# Side-chain preferences of a nanobody modelled against a DUF3263 protein

A phenylalanine projects from an acidic helical segment of the target, a DUF3263 domain-containing protein from Actinomycetes. Together with a neighbouring valine, it offers a small hydrophobic patch bordered by carboxylates. The binder considered here is a nanobody (VHH) of 121 residues.

Target sequence: MSRTDTQNEIVDFARKWQKFDGGPDEDIFVTFGLEPHEYFRRLKNILDNGNAALDPPAASELATVCAHRLRQRDVELIGQ

Starting binder sequence: EVQLVESGGGLVKPGGSLRLSCAASGFTISSYAMVWFRQAPGKEREFVSAIYSGGTTYYVDSVKGRFTISRDNAKNSLYLQMNSLRAEDTAVYYCAARLLVIILGQVEVYWGQGTLVTVSS

The predicted pose of the binder on its target:
């Protein structure tokens, strides 16, 4: 199953920044025109659908980062 | 109120040039990263070029050496000089910015309406 060009860019960016909590909000916007929540939501969808073309340890690390970033946004929206 | 207004698009032959403008109001463009994106029919929006507040510029590989991003802080305007245009550059071009909106206390993204560039023989 192939990824779109945009999906490839989302995964490539994620791999670049995986050891840095998924990357700075400004760089996400510059690269994709997205707020962080939407970027990580799209990344989560790619990972969940098995379209990332990553070995399992790398996919697992990205999923952890993705879950962390999505959980962080939920806390901020609820009342922080 | 924040607004971004693109202009300068049009029909041009391959090898030609166009200069796009993005007039900003409601914020100071030198304080934020400013970005050009484009969207061709039936395709997802893609990054073209950015200029960060400090003046550092970035380009997608397919436009390096042909496109130049710049800004005029006195006119509060962003520009994209496009030379050696190709058919694959045909798209609606958008300027965009991500700002802290003081009154809202939160970050917001603003997009212009877009300007159409058609490169055709």
């Amino acid at each position: 199953m192939s990824r779109t060009d945009t999906q490839n860019e989302i995964v490539d960016f994620a791999r670049k920044w995986q050891k840095f909590d998924g990357g700075p909000d400004e760089d996400i916007f510059v690269t994709f025109g997205l707020e962080p929540h939407e970027y990580f939501r799209r990344l989560k969808n790619i990972l969940d659908n098995g379209n990332a073309a990553l070995d399992p340890p790398a996919a697992s690390e990205l999923a952890t980062v993705c879950a962390h970033r999505l959980r962080q946004r939920d806390v901020e929206l609820i009342g922080q | 109120e924040v607004q971004l207004v693109e202009s300068g698009g049009g029909l041009v032959k391959p090898g030609g040039s166009l200069r796009l403008s993005c007039a900003a109001s409601g914020f100071t463009i030198s304080s934020y990263a400013m970005v050009w994106f484009r969207q061709a029919p039936g395709k997802e929006r893609e990054f073209v070029s950015a200029i960060y507040s400090g003046g550092t510029t970035y380009y997608v590989d397919s436009v390096k050496g042909r496109f130049t991003i710049s800004r005029d802080n006195a006119k509060n305007s962003l520009y994209l000089q496009m030379n050696s245009l190709r058919a694959e550059d045909t798209a609606v071009y958008y300027c965009a910015a991500r700002l802290l909106v003081i009154i809202l206390g939160q970050v917001e993204v603003y997009w212009g309406q877009g300007t159409l560039v058609t490169v055709s023989s």

All structures and outcomes below come from computation, and none has been measured by experiment. Numbering is sequential along each chain and follows no antibody scheme.

In the starting model, target F29 meets binder V35, A96, R98 and V109, while target V30 meets binder V35, F47 and Y52. The target's D25, E26, D27 and E35 form the acidic border. Each step mutates the baseline, meaning the best design so far, and is compared with it.

## Step 1. A96D and V107L

Both mutations lie in the binder's CDR3, where A96 rests against target F29 and V107 only grazes target E35. When introduced into this binder, A96D and V107L are predicted to impair binding, and the baseline stands. The variant cannot be placed reliably on the target. A carboxylate beside a phenyl ring, on an already acidic surface, is a plausible cause, although the leucine may contribute.

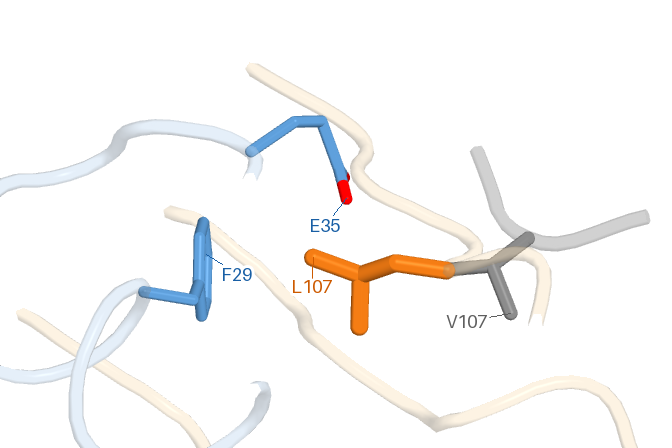
V107L overlaid on the earlier pose near target F29 and E35, with the old side chain gray, the new one orange and target residues blue. Only one of the repeated predictions is pictured each time, with dashes for its possible hydrogen bonds; the text goes by what most predictions agree on, which may be fewer bonds.

## Step 2. T57I

Binder T57, in CDR2, makes no lasting contact with the target. After T57I, the binder is predicted to hold on more tightly than the baseline does, and the mutation is carried forward. The isoleucine has no regular target partner either, so the contacts do not explain the gain.

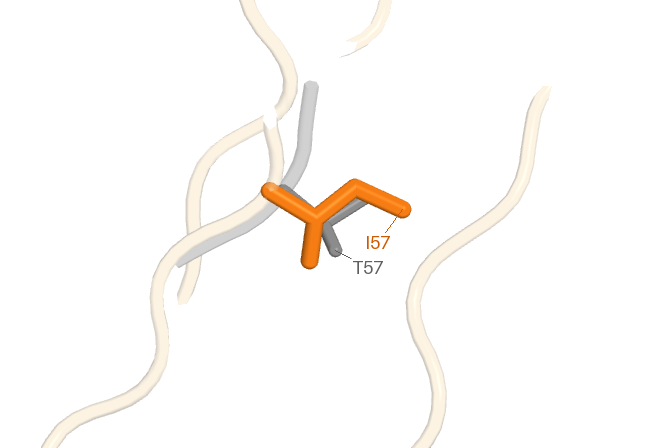
T57I, with no target residue near enough to be drawn.

## Step 3. A96M and V109W

The binder's CDR3 residues A96 and V109 both lie against target F29. When it comes to A96M with V109W, predicted binding gets much worse, and neither is retained. No dependable arrangement of the complex emerges. Both replacements add bulk and probably crowd the phenylalanine, but their effects cannot be separated here.

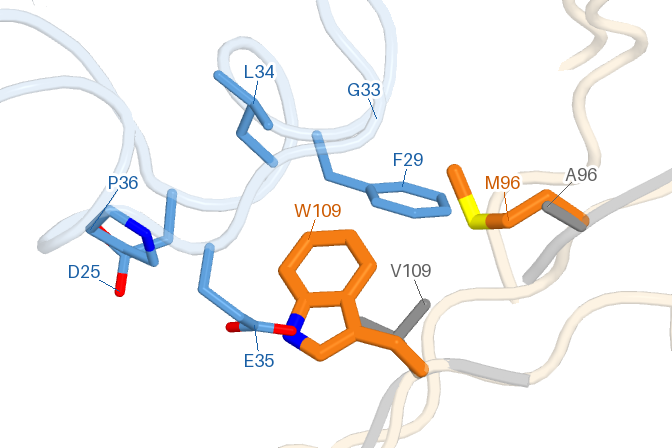
A96M and V109W overlaid on the earlier pose, near target F29, G33 and E35.

## Step 4. A33D and R98N

Binder A33, in CDR1, touches target E26, while R98, in CDR3, leans on target D25 and F29 and forms a salt bridge with D25. With A33D and R98N, the modelled association seems to deteriorate sharply, leaving the baseline unchanged. The new contacts are uncertain. Removing a positive charge and adding a negative one would both be expected to suit this acidic helix poorly.

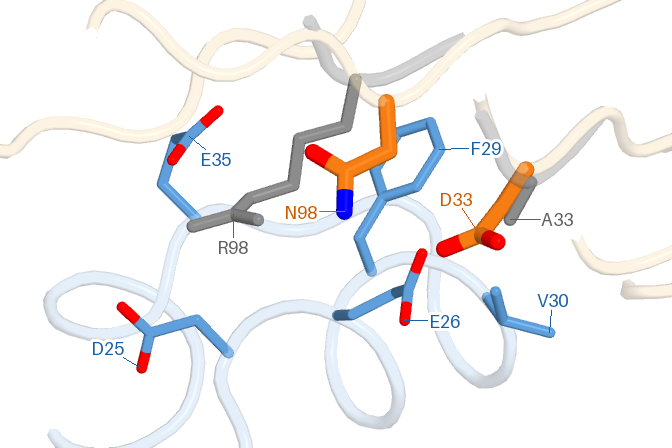
A33D and R98N overlaid on the earlier pose, near target D25, E26 and F29.

## Step 5. I102P and V107K

In the current baseline, neither I102 nor V107 of the binder's CDR3 touches the target consistently. When introduced together, I102P and V107K are predicted to improve binding, and both enter the baseline.

P102 has no steady target contact, and K107 just brushes target E35. Elsewhere, the backbone of binder V109 gains a hydrogen bond to E35, binder E108 comes close to that same like-charged residue, and binder R98 stops packing against target D25. The lysine may complement the acidic surface and the proline may restrain the loop, but neither can be credited alone.

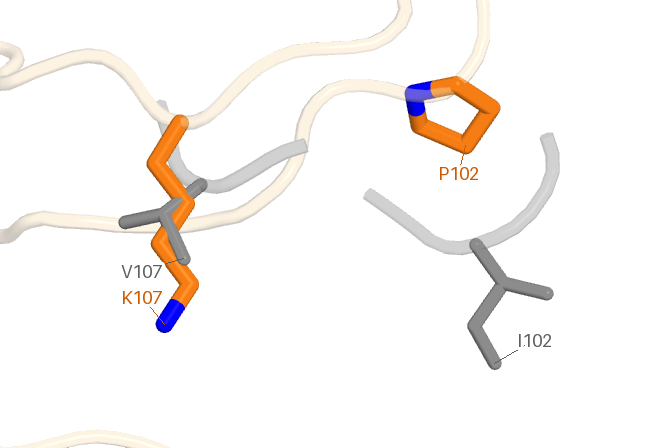
I102P and V107K, with no target residue near enough to be drawn.

## Step 6. A96L

This step changes only binder A96, the small CDR3 residue against target F29. After A96L, the binder is expected to hold on far more loosely than the baseline does, so alanine stays. The model finds no convincing placement. Because leucine is also hydrophobic, size is the likely difficulty: there seems to be little room beside the ring.

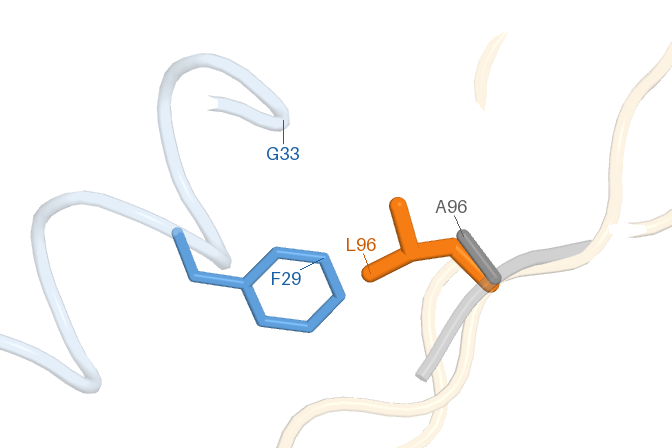
A96L overlaid on the earlier pose, near target F29 and G33.

## Step 7. V109F

Binder V109 now contacts target F29 and E35, with a hydrogen bond from its backbone to the latter. As for V109F, computed binding gets much worse, and the mutation is dropped. The bound geometry is unresolved, but a large, rigid ring probably cannot fit where valine does and may displace the backbone from E35.

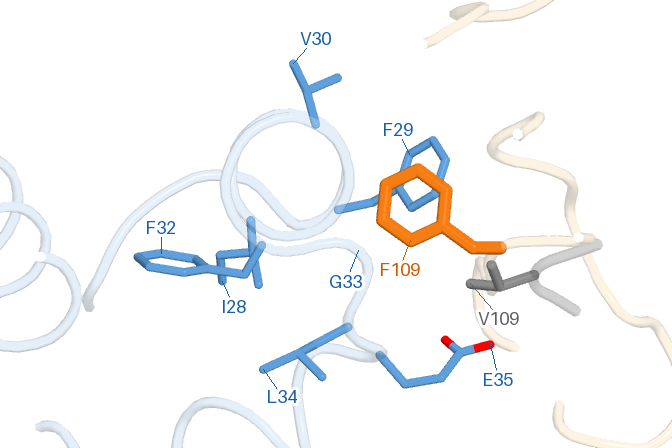
V109F overlaid on the earlier pose, near target F29, L34 and E35.

## Step 8. Y52R and R98G

Binder Y52, in CDR2, covers target E26 and V30 and hydrogen-bonds to D27. Binder R98 contacts target F29 and pairs with E35. With Y52R and R98G, the predicted association seems to deteriorate greatly, and the baseline is kept. No trustworthy complex results. An arginine at 52 apparently cannot make up for the combined loss of the aromatic ring and the original salt bridge.

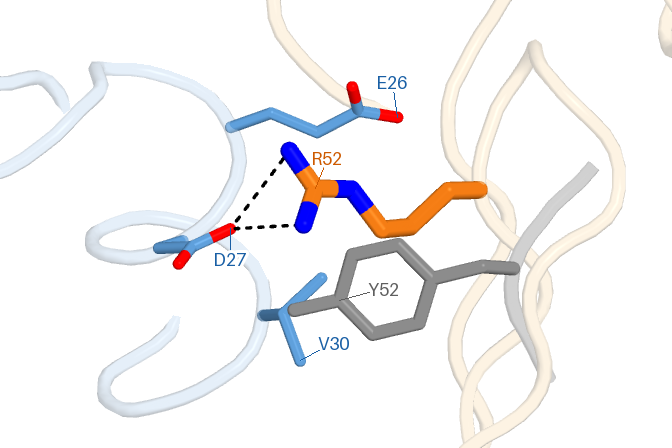
Y52R with target E26, D27 and V30.

## Step 9. V35A and R98H

Binder V35, in CDR1, sits against target F29 and V30, while binder R98 spans F29 and E35. When introduced into this binder, V35A and R98H severely impair predicted binding and are set aside. Their contacts cannot be assigned with confidence. Alanine may leave a gap over the hydrophobic patch, and histidine, shorter than arginine and mostly neutral, is unlikely to preserve the salt bridge.

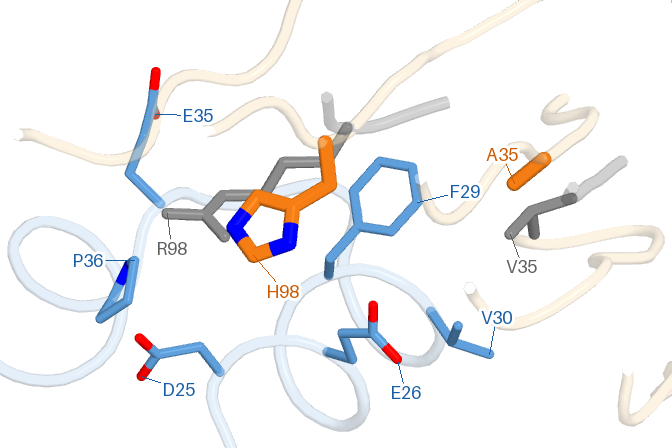
V35A and R98H with target F29, V30 and E35.

## Step 10. E108Y and V109N

In the binder's CDR3, E108 lies near the like charge of target E35, and V109 contacts F29 and E35. After E108Y and V109N, the binder is predicted to hold on more tightly than the baseline does, and both are carried forward.

Y108 touches E35 only lightly. N109 keeps the valine's packing and backbone hydrogen bond, and adds a hydrogen bond to the backbone of target L34. In the binder's framework, F37 reaches target F29, E44 forms a backbone-to-backbone hydrogen bond with target M1, and R45 bonds to the backbone of target G33. Relief of repulsion and the added hydrogen bonds are both plausible causes, and the step does not distinguish them.

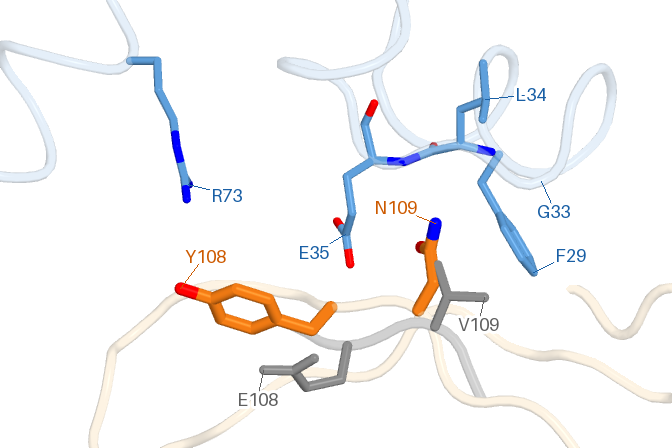
E108Y and V109N with target F29, G33, L34 and E35.

## Step 11. A96V and R98N

Binder A96 still adjoins target F29, while binder R98 now forms salt bridges with D25 and E35 and rests on F29 and P36. When it comes to A96V with R98N, predicted binding gets far worse, and the baseline remains. The variant has no well-defined position on the target. Branched valine may crowd the ring, and neutral asparagine cannot replace the ion pairs.

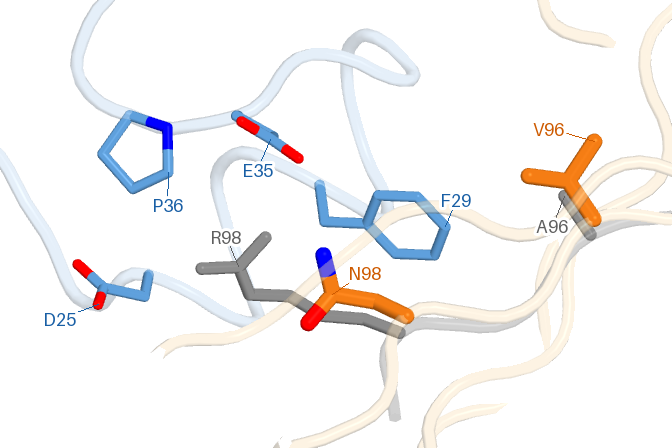
A96V and R98N with target D25, F29, E35 and P36.

## Step 12. R98H and N109G

Binder R98 and N109 both engage target F29 and E35, with R98 also reaching D25 and N109 the L34 backbone. With R98H and N109G, the computed association seems to deteriorate markedly, and neither is adopted. The resulting interface is uncertain. Histidine probably gives up the salt bridges, while glycine removes a packing, hydrogen-bonding side chain and may loosen CDR3.

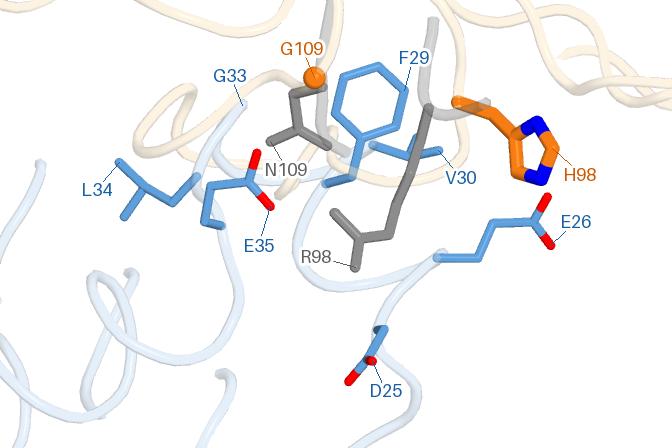
R98H and N109G overlaid on the earlier pose, near target D25, F29, L34 and E35.

## Step 13. A33R and R98W

Binder A33 lies against target E26, and binder R98 bridges target D25 and E35. When introduced together, A33R and R98W are predicted to impair binding greatly, so the baseline persists. No reliable docking is obtained. Net charge is unchanged, which suggests that the placement of the charge matters, that the added bulk fits poorly, or both.

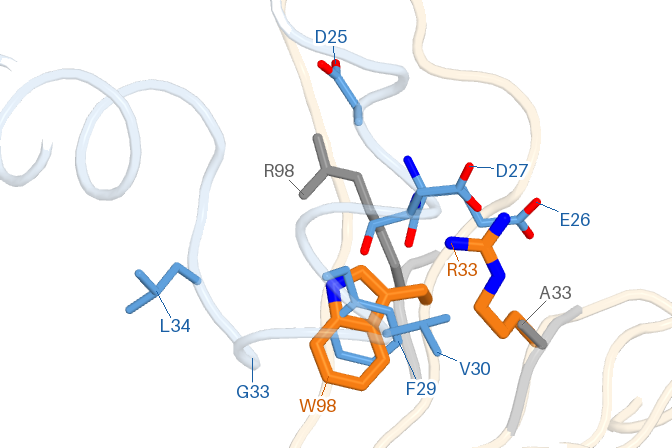
A33R and R98W overlaid on the earlier pose, near target D25, E26 and F29.

## Step 14. A96I and N109Y

Binder A96 and N109 both meet target F29, and N109 also bonds to L34 and E35. After A96I and N109Y, the modelled binder holds on much more loosely than the baseline does, and both are discarded. Although the new contacts are unknown, crowding around F29 would agree with the separate results for A96L and V109F.

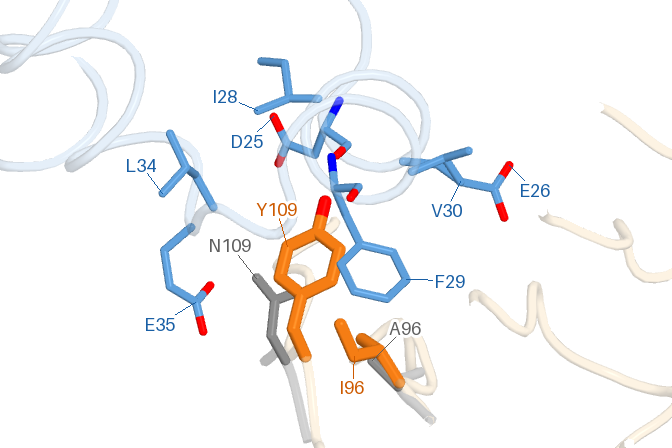
A96I and N109Y overlaid on the earlier pose, near target F29, L34 and E35.

## Step 15. V35A and Y52F

Binder V35 contacts target F29 and V30, and binder Y52 contacts E26 and V30 while hydrogen-bonding to D27. As for V35A with Y52F, predicted binding gets much worse, and the baseline is retained. The model settles on no clear binding mode. Phenylalanine lacks the hydroxyl for D27 and alanine offers less hydrophobic surface, so either loss, or both, could be responsible.

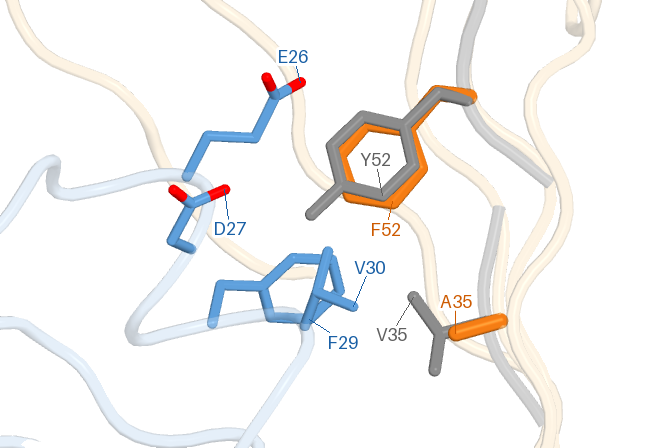
V35A and Y52F overlaid on the earlier pose, near target D27, F29 and V30.

## Step 16. A50N and K107S

Binder A50, in CDR2, makes glancing contact with target V30, as K107, in CDR3, does with target E35. With A50N and K107S, the predicted association seems to deteriorate steeply, and neither is kept. The variant's placement is doubtful, and such faint original contacts do not readily explain the loss. Asparagine might crowd V30 with a polar group, while serine removes a potentially useful charge.

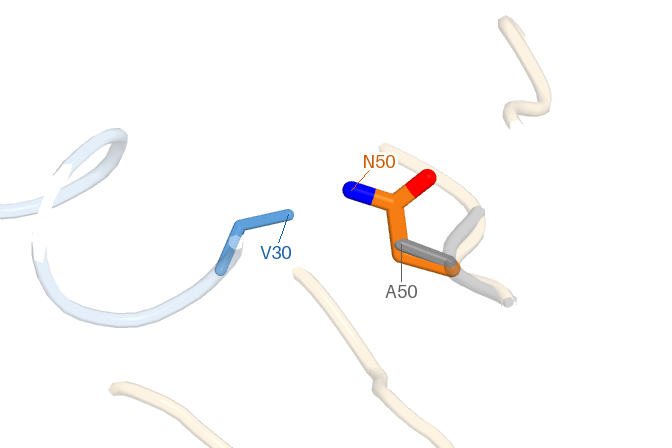
A50N overlaid on the earlier pose, near target V30.

## Step 17. Y52L and Y108W

Binder Y52 engages target E26, D27 and V30, whereas binder Y108 only skims E35. When introduced into this binder, Y52L and Y108W strongly impair computed binding, and the baseline stands. No credible bound structure is available. Losing the ring and hydroxyl at 52 is a reasonable explanation, although the larger tryptophan may also interfere.

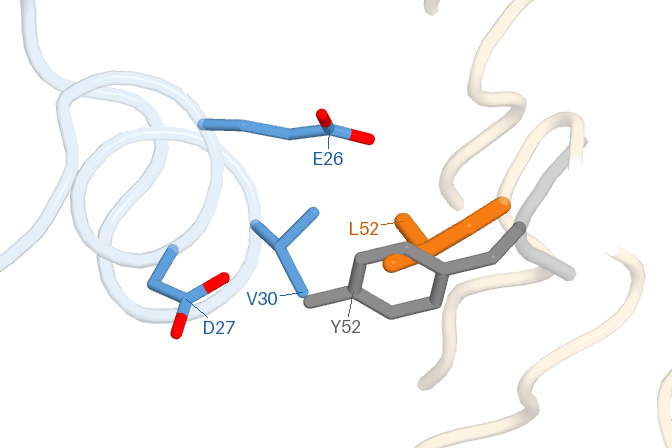
Y52L with target E26, D27 and V30.

## The resulting design and the preferences of the site

The best design overall is that of step 10, which carries T57I, I102P, V107K, E108Y and V109N. It is predicted to bind far better than the start, and its interface is modelled with moderate confidence.

Final binder sequence: EVQLVESGGGLVKPGGSLRLSCAASGFTISSYAMVWFRQAPGKEREFVSAIYSGGTIYYVDSVKGRFTISRDNAKNSLYLQMNSLRAEDTAVYYCAARLLVPILGQKYNYWGQGTLVTVSS

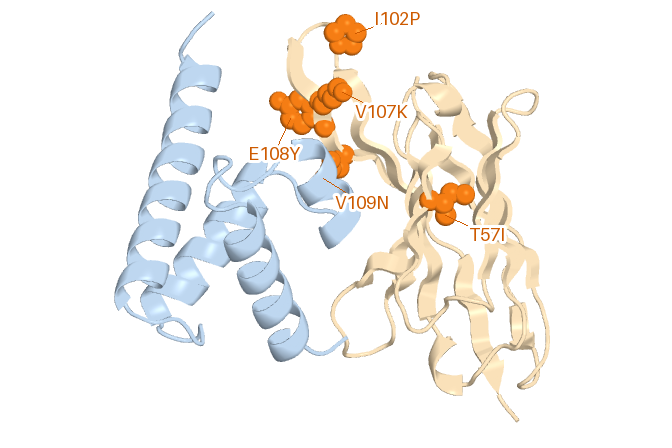
The whole final complex, with the target pale blue, the binder pale orange and the side chains that differ from the start as orange spheres.

The predictions favor a close fit around target F29 and V30, provided by compact binder residues: valine at 35, alanine at 96 and asparagine at 109, which also bonds to the target's backbone. On the acidic border they favor arginine at binder position 98, pairing with target D25 and E35, and tyrosine at 52, covering V30 and bonding to D27. Every variant that replaces binder V35, Y52 or R98 fares far worse, although each also carries a second mutation. Binder A33 and the framework, notably F37, E44, R45, F47 and W111, complete the modelled interface.

At the binder's periphery, the predictions favor isoleucine at 57, for reasons the contacts do not reveal. They also favor proline at 102, lysine at 107 and uncharged tyrosine at 108, each supported only as half of a pair. They argue most directly against added bulk beside target F29, where leucine at binder position 96 or phenylalanine at 109 alone causes a large predicted loss. Less directly, they argue against adding negative charge to the binding face or removing the side chains that meet the target's carboxylates.